Designing a minibinder against the antitoxin SocA-like Panacea domain-containing protein

The starting design is a 73-residue minibinder with three helices, and it rests mainly its third helix against the target, an antitoxin SocA-like Panacea domain-containing protein from Bacteroidales.

Target sequence, which may be one domain of the protein: MEEKIACFEYLVDQLRLRNNGSLDGFTTLKLIKLLFLVVGVSSNEDKEGLTRIFNRFSAMPYGPVESDIYTAIQTNKLNKYYIDSSSCTIKEDHNINLQGKDRQEINDAIEQLLIKNPKILQSQPFELVDITHKWSCWRTCYNVALSNNKHSIDMPARMIQKSVKYYQ

Starting design: MSLRKMSAEELRKLMEDFEAKYGKLFAGKGFDLSPTFSMIMNLKESGSVKDPKDKMVYDHLLDEFKQFINYVN

Predicted structure:
Amino acid sequence: MEEKIACFEYLVDQLRLRNNGSLDGFTTLKLIKLLFLVVGVSSNEDKEGLTRIFNRFSAMPYGPVESDIYTAIQTNKLNKYYIDSSSCTIKEDHNINLQGKDRQEINDAIEQLLIKNPKILQSQPFELVDITHKWSCWRTCYNVALSNNKHSIDMPARMIQKSVKYYQ
Amino acid sequence: MSLRKMSAEELRKLMEDFEAKYGKLFAGKGFDLSPTFSMIMNLKESGSVKDPKDKMVYDHLLDEFKQFINYVN
Repeated sequence: MEEKIACFEYLVDQLRLRNNGSLDGFTTLKLIKLLFLVVGVSSNEDKEGLTRIFNRFSAMPYGPVESDIYTAIQTNKLNKYYIDSSSCTIKEDHNINLQGKDRQEINDAIEQLLIKNPKILQSQPFELVDITHKWSCWRTCYNVALSNNKHSIDMPARMIQKSVKYYQ
Repeated sequence: MSLRKMSAEELRKLMEDFEAKYGKLFAGKGFDLSPTFSMIMNLKESGSVKDPKDKMVYDHLLDEFKQFINYVN
């Protein structure tokens, strides 16, 4: 759990750098959708990527949600950032300690995402939801949830890894 | 405004008023507000928000509604 939170906050750090150093627009929903996209593009059929760390995605009506990170945000359990429905602020200067492998995977995934969609950090959360709905891992899992009269269902990491990537 | 603290009647009224005013705007962006609002009310009124998974979905849907409100303001 501490390692998952550290990876998430490092991811927010790196998104901030590529957002001209700004936390503007980094609401709960925007960051949760960006998290899925970064994790999804980090992986493929031969490579776990960041799904090894962020392995608690659920298919929900408005796209994939990493349940542990969402709960940590909602309960104010992050170390560096306070994130809510309106903003992201620094609550405490916190040194994020990660292995070089994890830092590099996060950096590479963010770079790949921005190369393919340079404007993604300026997208509205509902526009990001549209992108995530194109991923077969979400559509397949969410359709199963609906068939069982449920509002959500777990998304296996392997389905994320096998999905065709949509950047827009 | 705290959507989580509203009564079912207050929340329904707010969502109905919001859809009457902005429904066409969101439809033009590819979002149909009606299914979202129906699901919010079903979860609120059915008591399903006491189940942890349903509560997370409900909270997520309320966060989406907050983003819709912020978008038009």

Along binder helix 3, Met56, Val57 and His60 gather around the target's Met60, while Glu64 and Gln67 meet the target's Leu29 and Tyr71 reaches its Phe126. Helix 2 lies against target loops carrying Pro61, Tyr62 and His151. Every statement about binding comes from a prediction, and the structures too are computed rather than measured.

1. What does serine in place of Gln67, in binder helix 3, do? It is predicted to diminish binding. Glutamine lies against the target's Leu29 and Pro125, but the serine variant cannot be placed reliably, so there are no new contacts to explain the loss. The starting design remains the running best.

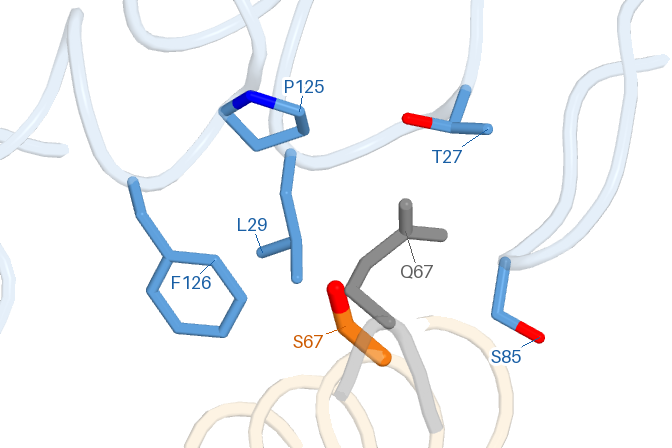
Serine in place of binder Gln67 near target Leu29 and Pro125, with the old side chain gray, the new one orange and target residues blue. The close-ups each come from a single predicted structure, whose polar contacts are dashed; the text counts only contacts that most of the models share.

2. How does tyrosine in place of Met56, early in binder helix 3, fare? This mutation is predicted to diminish binding and is dropped. Methionine fits against the target's Met60, Ser67 and Tyr70, whereas tyrosine yields no dependable model of the complex. A rigid ring may not suit a space that a flexible, nonpolar chain can fill.

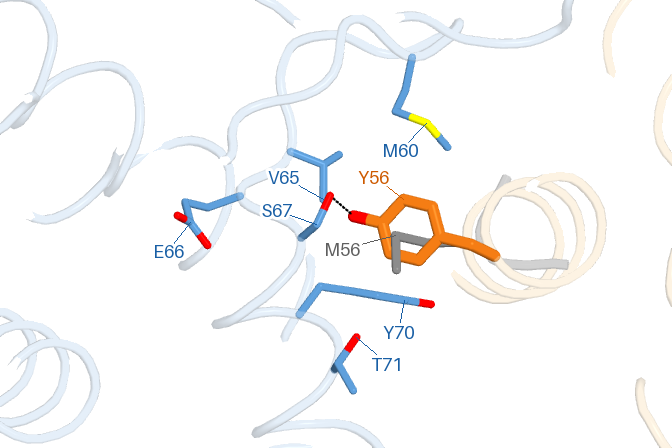
Tyrosine in place of binder Met56, beside target Met60, Ser67 and Tyr70.

3. What follows from aspartate in place of Gln67 in binder helix 3? The change is predicted to boost binding, and the variant becomes the running best. The shorter, negatively charged side chain touches the target's Leu29 and Pro125 just as glutamine does. Some contacts elsewhere disappear, including a salt bridge from binder Lys53 to target Asp154, so the contacts do not explain the gain.

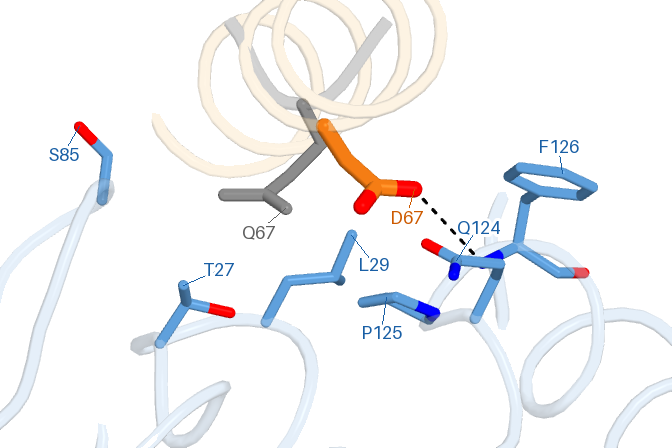
Aspartate in place of binder Gln67, near target Leu29, Pro125 and Phe126.

4. What is the effect of leucine in place of Thr36, in binder helix 2? Leucine is predicted to boost binding and is carried forward. Threonine touches and hydrogen-bonds to the target's Tyr62; leucine also touches it, with a hydrogen bond made through the backbone. Binder Met39 now reaches that tyrosine too, although binder Lys29 leaves target Phe126. More nonpolar surface around the tyrosine ring is a plausible source of the gain.

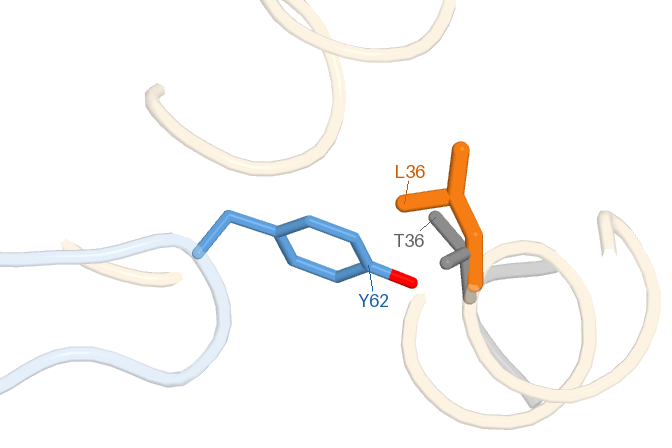
Leucine in place of binder Thr36, next to target Tyr62.

5. How does the design respond to leucine in place of Val57, in binder helix 3? This step is predicted to diminish binding sharply, so valine stays. Valine contacts the target's Met60, Pro61 and His151, and leucine loses Met60. Binder Leu43 also leaves target His151, and binder His60 loses its hydrogen bond to target Lys33. The longer side chain may unsettle a closely fitted patch.

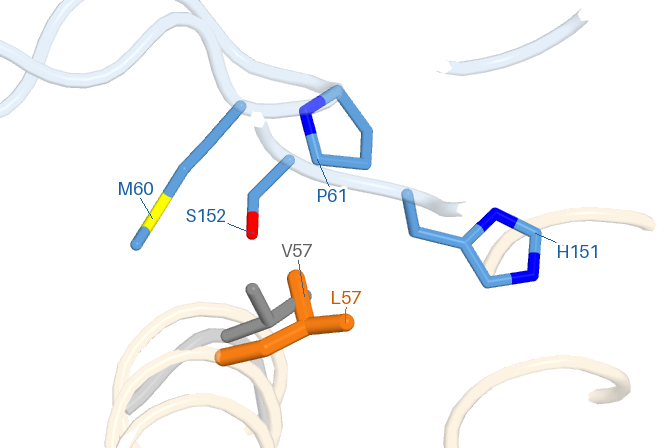
Leucine in place of binder Val57, among target Met60, Pro61 and His151.

6. What about lysine in place of Met56 in the same binder helix? It is predicted to diminish binding greatly and is set aside. Methionine's contacts with target Met60, Ser67 and Tyr70 give way to an uncertain arrangement. Lysine is flexible too, but its charge is probably costly to bury. Together with the tyrosine result, this suggests that both shape and nonpolar character matter here.

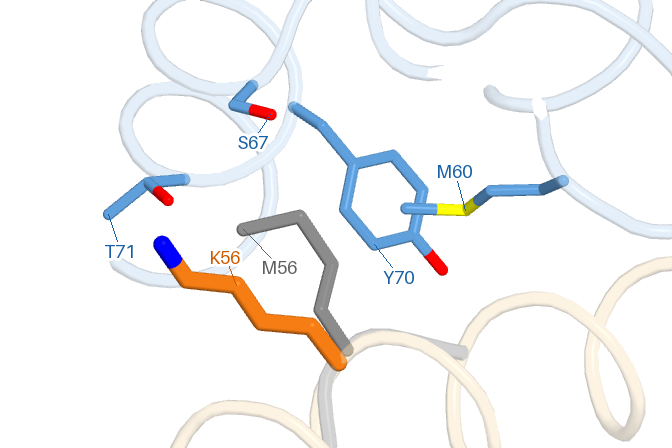
Lysine in place of binder Met56, laid onto the earlier design's pose beside target Met60, Ser67 and Tyr70.

7. What happens with phenylalanine in place of Pro35, in binder helix 2? The mutation is predicted to diminish binding, and the running best keeps proline. Either residue only grazes the target's Tyr62, so the large ring adds little there. Binder Lys29 and Phe31 gain contacts with target Phe126 and Tyr62, respectively, which leaves the decline unexplained.

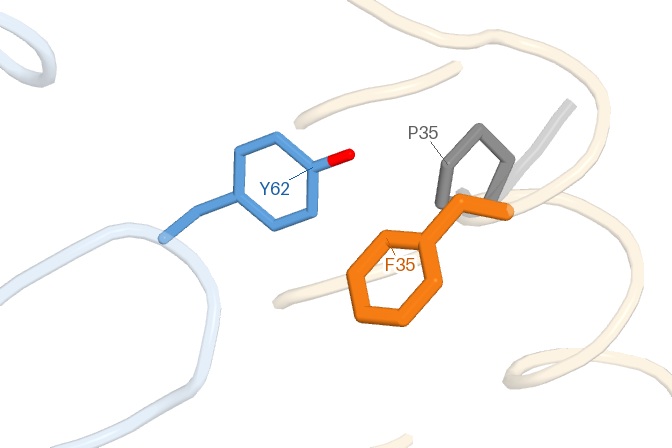
Phenylalanine in place of binder Pro35, near target Tyr62.

8. Where does valine in place of Met39, further along binder helix 2, lead? Valine is predicted to diminish binding by a wide margin and is not kept. Methionine lies against the target's Pro61 and Tyr62, while valine touches target His151 instead. The short, branched side chain apparently cannot cover the same loop, and new contacts from binder Lys29, Phe31 and Phe68 do not compensate.

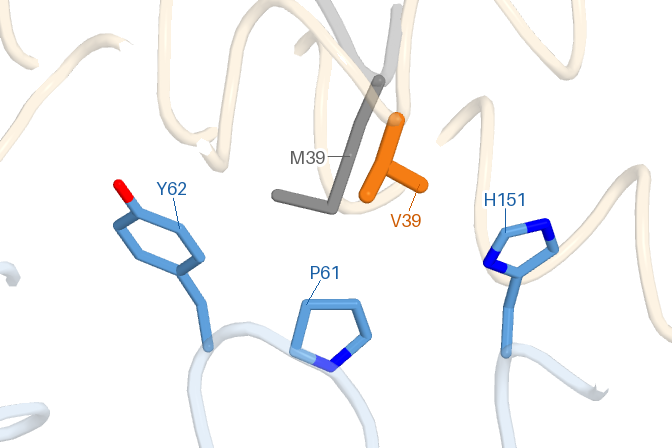
Valine in place of binder Met39, with target Pro61, Tyr62 and His151.

9. What comes of combining glutamine in place of Leu43 in binder helix 2 with phenylalanine in place of Val57 and leucine in place of Tyr71 in helix 3? Together they are predicted to diminish binding severely, and all are dropped. In the running best, Leu43 and Val57 both touch target His151, and Tyr71 meets target Gln124 and Phe126. The variant has no trustworthy placement. Crowding at binder position 57 would fit step 5, but no single mutation can be blamed.

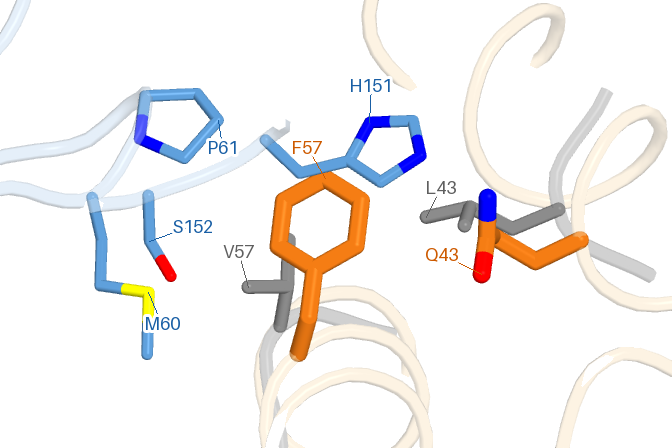
Phenylalanine in place of binder Val57 and glutamine in place of binder Leu43, near target Met60, Pro61 and His151.

10. How does methionine in place of Tyr71, at the end of binder helix 3, compare? It is predicted to diminish binding steeply, so tyrosine remains. Methionine keeps the contact with target Phe126 but loses target Gln124, and binder Phe31 trades target Asp130 for Tyr62. A broad aromatic ring probably covers this surface better than a thin chain does.

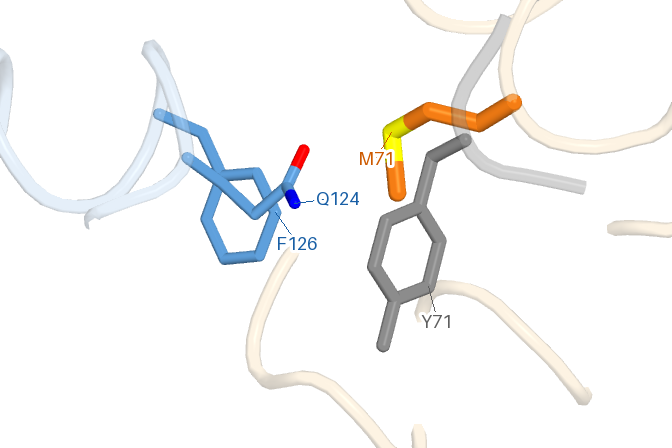
Methionine in place of binder Tyr71, beside target Gln124 and Phe126.

11. What results from histidine in place of Phe26, serine in place of Leu43 and methionine in place of His60, one in each binder helix? The set is predicted to diminish binding greatly and is discarded. Beforehand, Phe26 touches target Phe126, Leu43 touches target His151, and His60 hydrogen-bonds to target Lys33 while nestling against the target's Met60, Tyr62 and Val65. Afterward, the complex cannot be modelled with confidence. Lost packing or lost hydrogen bonding could be responsible, and this step cannot separate them.

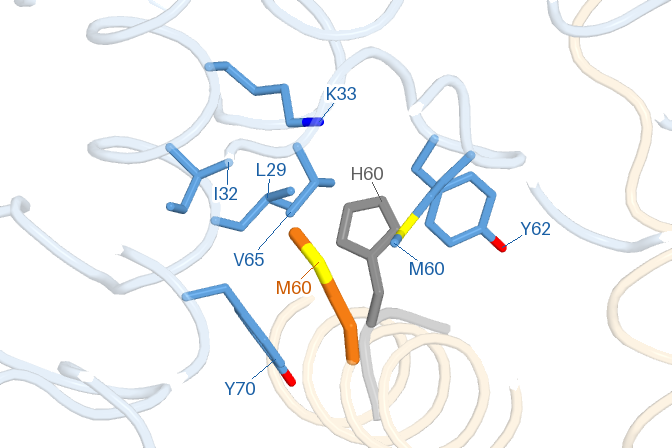
Methionine in place of binder His60, among target Lys33, Met60, Tyr62, Val65 and Tyr70.

12. What does leucine in place of Glu64, midway along binder helix 3, bring? It is predicted to boost binding greatly and joins the running best. Both side chains lie against the target's Leu29 and Tyr62, so the likely difference is chemistry: leucine matches these largely nonpolar neighbors without pulling a charge out of water. Elsewhere, binder Asp59 gains a hydrogen bond to target Gln74, binder Lys29 regains target Phe126, and binder Leu61 leaves target Pro61.

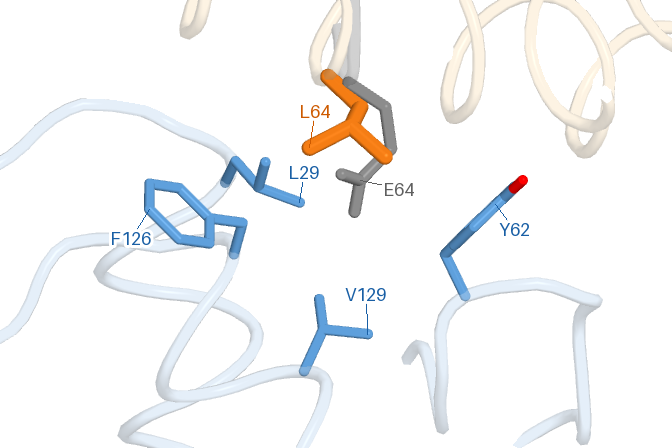
Leucine in place of binder Glu64, with target Leu29, Tyr62, Phe126 and Val129.

13. How does glutamate in place of Leu14, in binder helix 1, turn out? The mutation is predicted to diminish binding, and leucine is retained. Neither residue has a lasting contact with the target, although the hydrogen bond from binder Asp59 to target Gln74 disappears. The effect is presumably indirect, perhaps through a charge disturbing the binder's own packing.

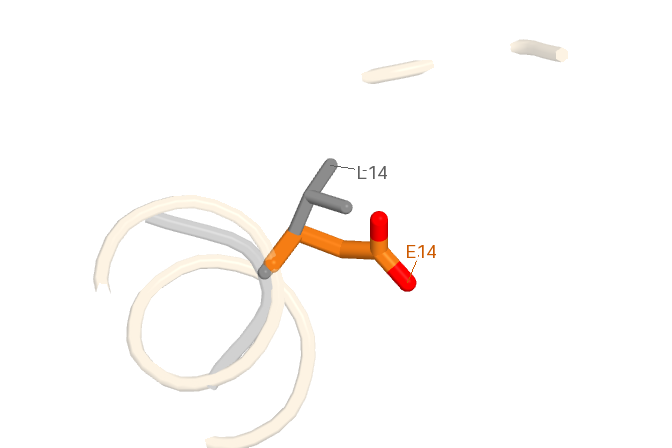
Glutamate in place of binder Leu14, with no target residue close enough to be drawn.

14. And phenylalanine in place of Asp54, near the start of binder helix 3? This is predicted to diminish binding sharply and goes no further. Both residues touch the target's His151, and binder Asp59 again loses its bond to target Gln74. A small polar residue may suit this spot better than a bulky ring, but the contacts hardly explain so large a drop.

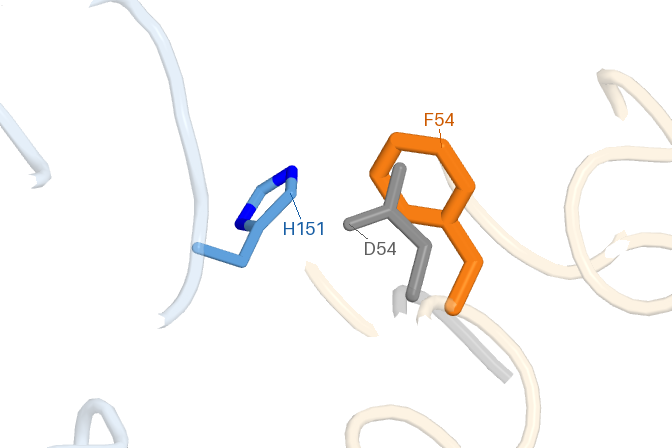
Phenylalanine in place of binder Asp54, next to target His151.

15. What is the outcome of aspartate in place of Arg4, in the binder's opening loop? Predicted binding is about the same, and the running best keeps arginine. Arginine only brushes the target's Tyr70 and Gln74, and aspartate makes no persistent contact. Reversing the charge seems to matter little at this fringe of the interface.

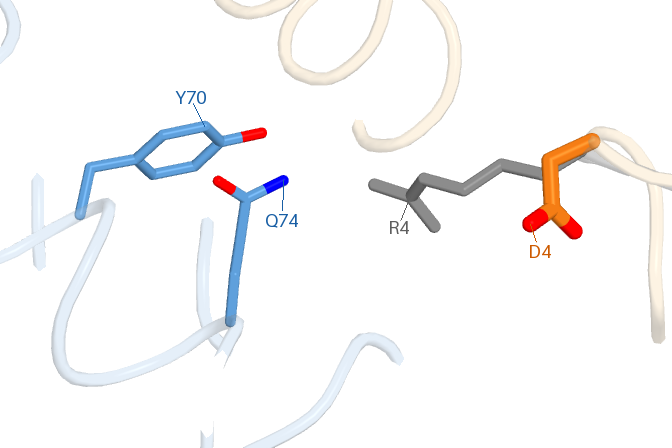
Aspartate in place of binder Arg4, with target Tyr70 and Gln74.

16. How does isoleucine in place of Asp63, in binder helix 3, perform? Isoleucine is predicted to diminish binding heavily, so aspartate stays. Aspartate hydrogen-bonds to the target's Tyr70, whereas isoleucine merely rests against that residue and target Leu29. Binder Asp59 also loses its hold on target Tyr70 and Gln74. The added nonpolar contact appears to be a poor trade for these hydrogen bonds.

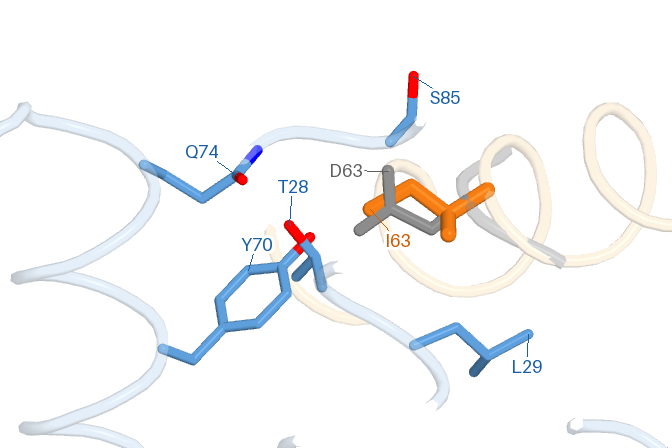
Isoleucine in place of binder Asp63, near target Leu29, Tyr70 and Gln74.

17. What happens with aspartate in place of Ser2 in the binder's opening loop, plus asparagine in place of Leu61 and alanine in place of Asp67 in helix 3? The combination is predicted to boost binding and becomes the running best. Binder position 2 still has no stable target contact, position 61 still touches target Tyr62, and position 67 still touches target Pro125. Binder Asp54 gains a hydrogen bond to target His151, while binder Lys29 leaves target Phe126. The new bond may help, but no one mutation can take the credit.

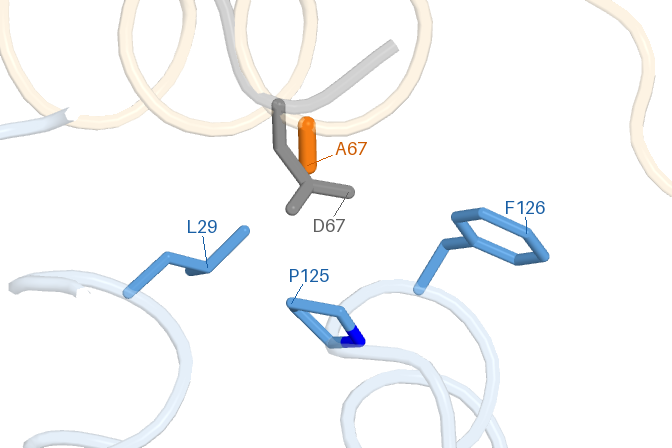
Alanine in place of binder Asp67, near target Leu29, Pro125 and Phe126.

The best design overall is the one from step 17: MDLRKMSAEELRKLMEDFEAKYGKLFAGKGFDLSPLFSMIMNLKESGSVKDPKDKMVYDHNLDLFKAFINYVN

It differs from the start by carrying Asp2, Leu36, Asn61, Leu64 and Ala67. It is predicted to bind far better than the starting design, and its interface is modelled with confidence.

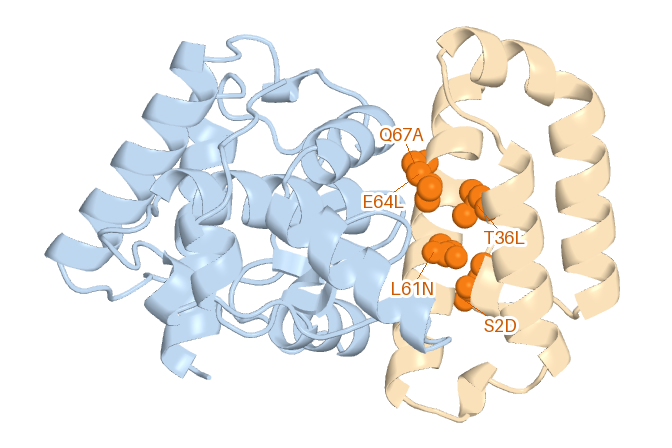
The whole final complex, with the target pale blue, the binder pale orange and the side chains that differ from the start as orange spheres.

Against this target, the predictions favor nonpolar side chains around its Leu29, Pro61 and Tyr62: leucine at binder positions 64 and 36, and the long methionine at 39. Around the target's Met60, they favor a flexible, uncharged methionine at binder position 56 and a compact valine at 57. Near the target's Gln124 and Phe126, they favor the binder's aromatic Tyr71, which shares the Phe126 patch with binder Phe26, Phe31 and Phe68.

Polar residues are favored where they have partners, as with binder Asp63 at target Tyr70 and binder Asp54 at target His151. Binder His60 bonds to target Lys33 and binder Leu43 touches target His151, though neither is tested alone. Binder position 67 follows no simple size rule, accepting aspartate, and alanine in combination, but faring worse with serine.

The changes to avoid, judging by predicted binding, are a ring or positive charge at binder position 56, extra bulk at 35, 54 or 57, a short side chain at 39, loss of the ring at 71, and glutamate at 14. Binder positions 63 and 64 are neighbors, yet the predictions favor a hydrogen-bonding side chain at the first and a nonpolar one at the second, each matching the target residues it faces.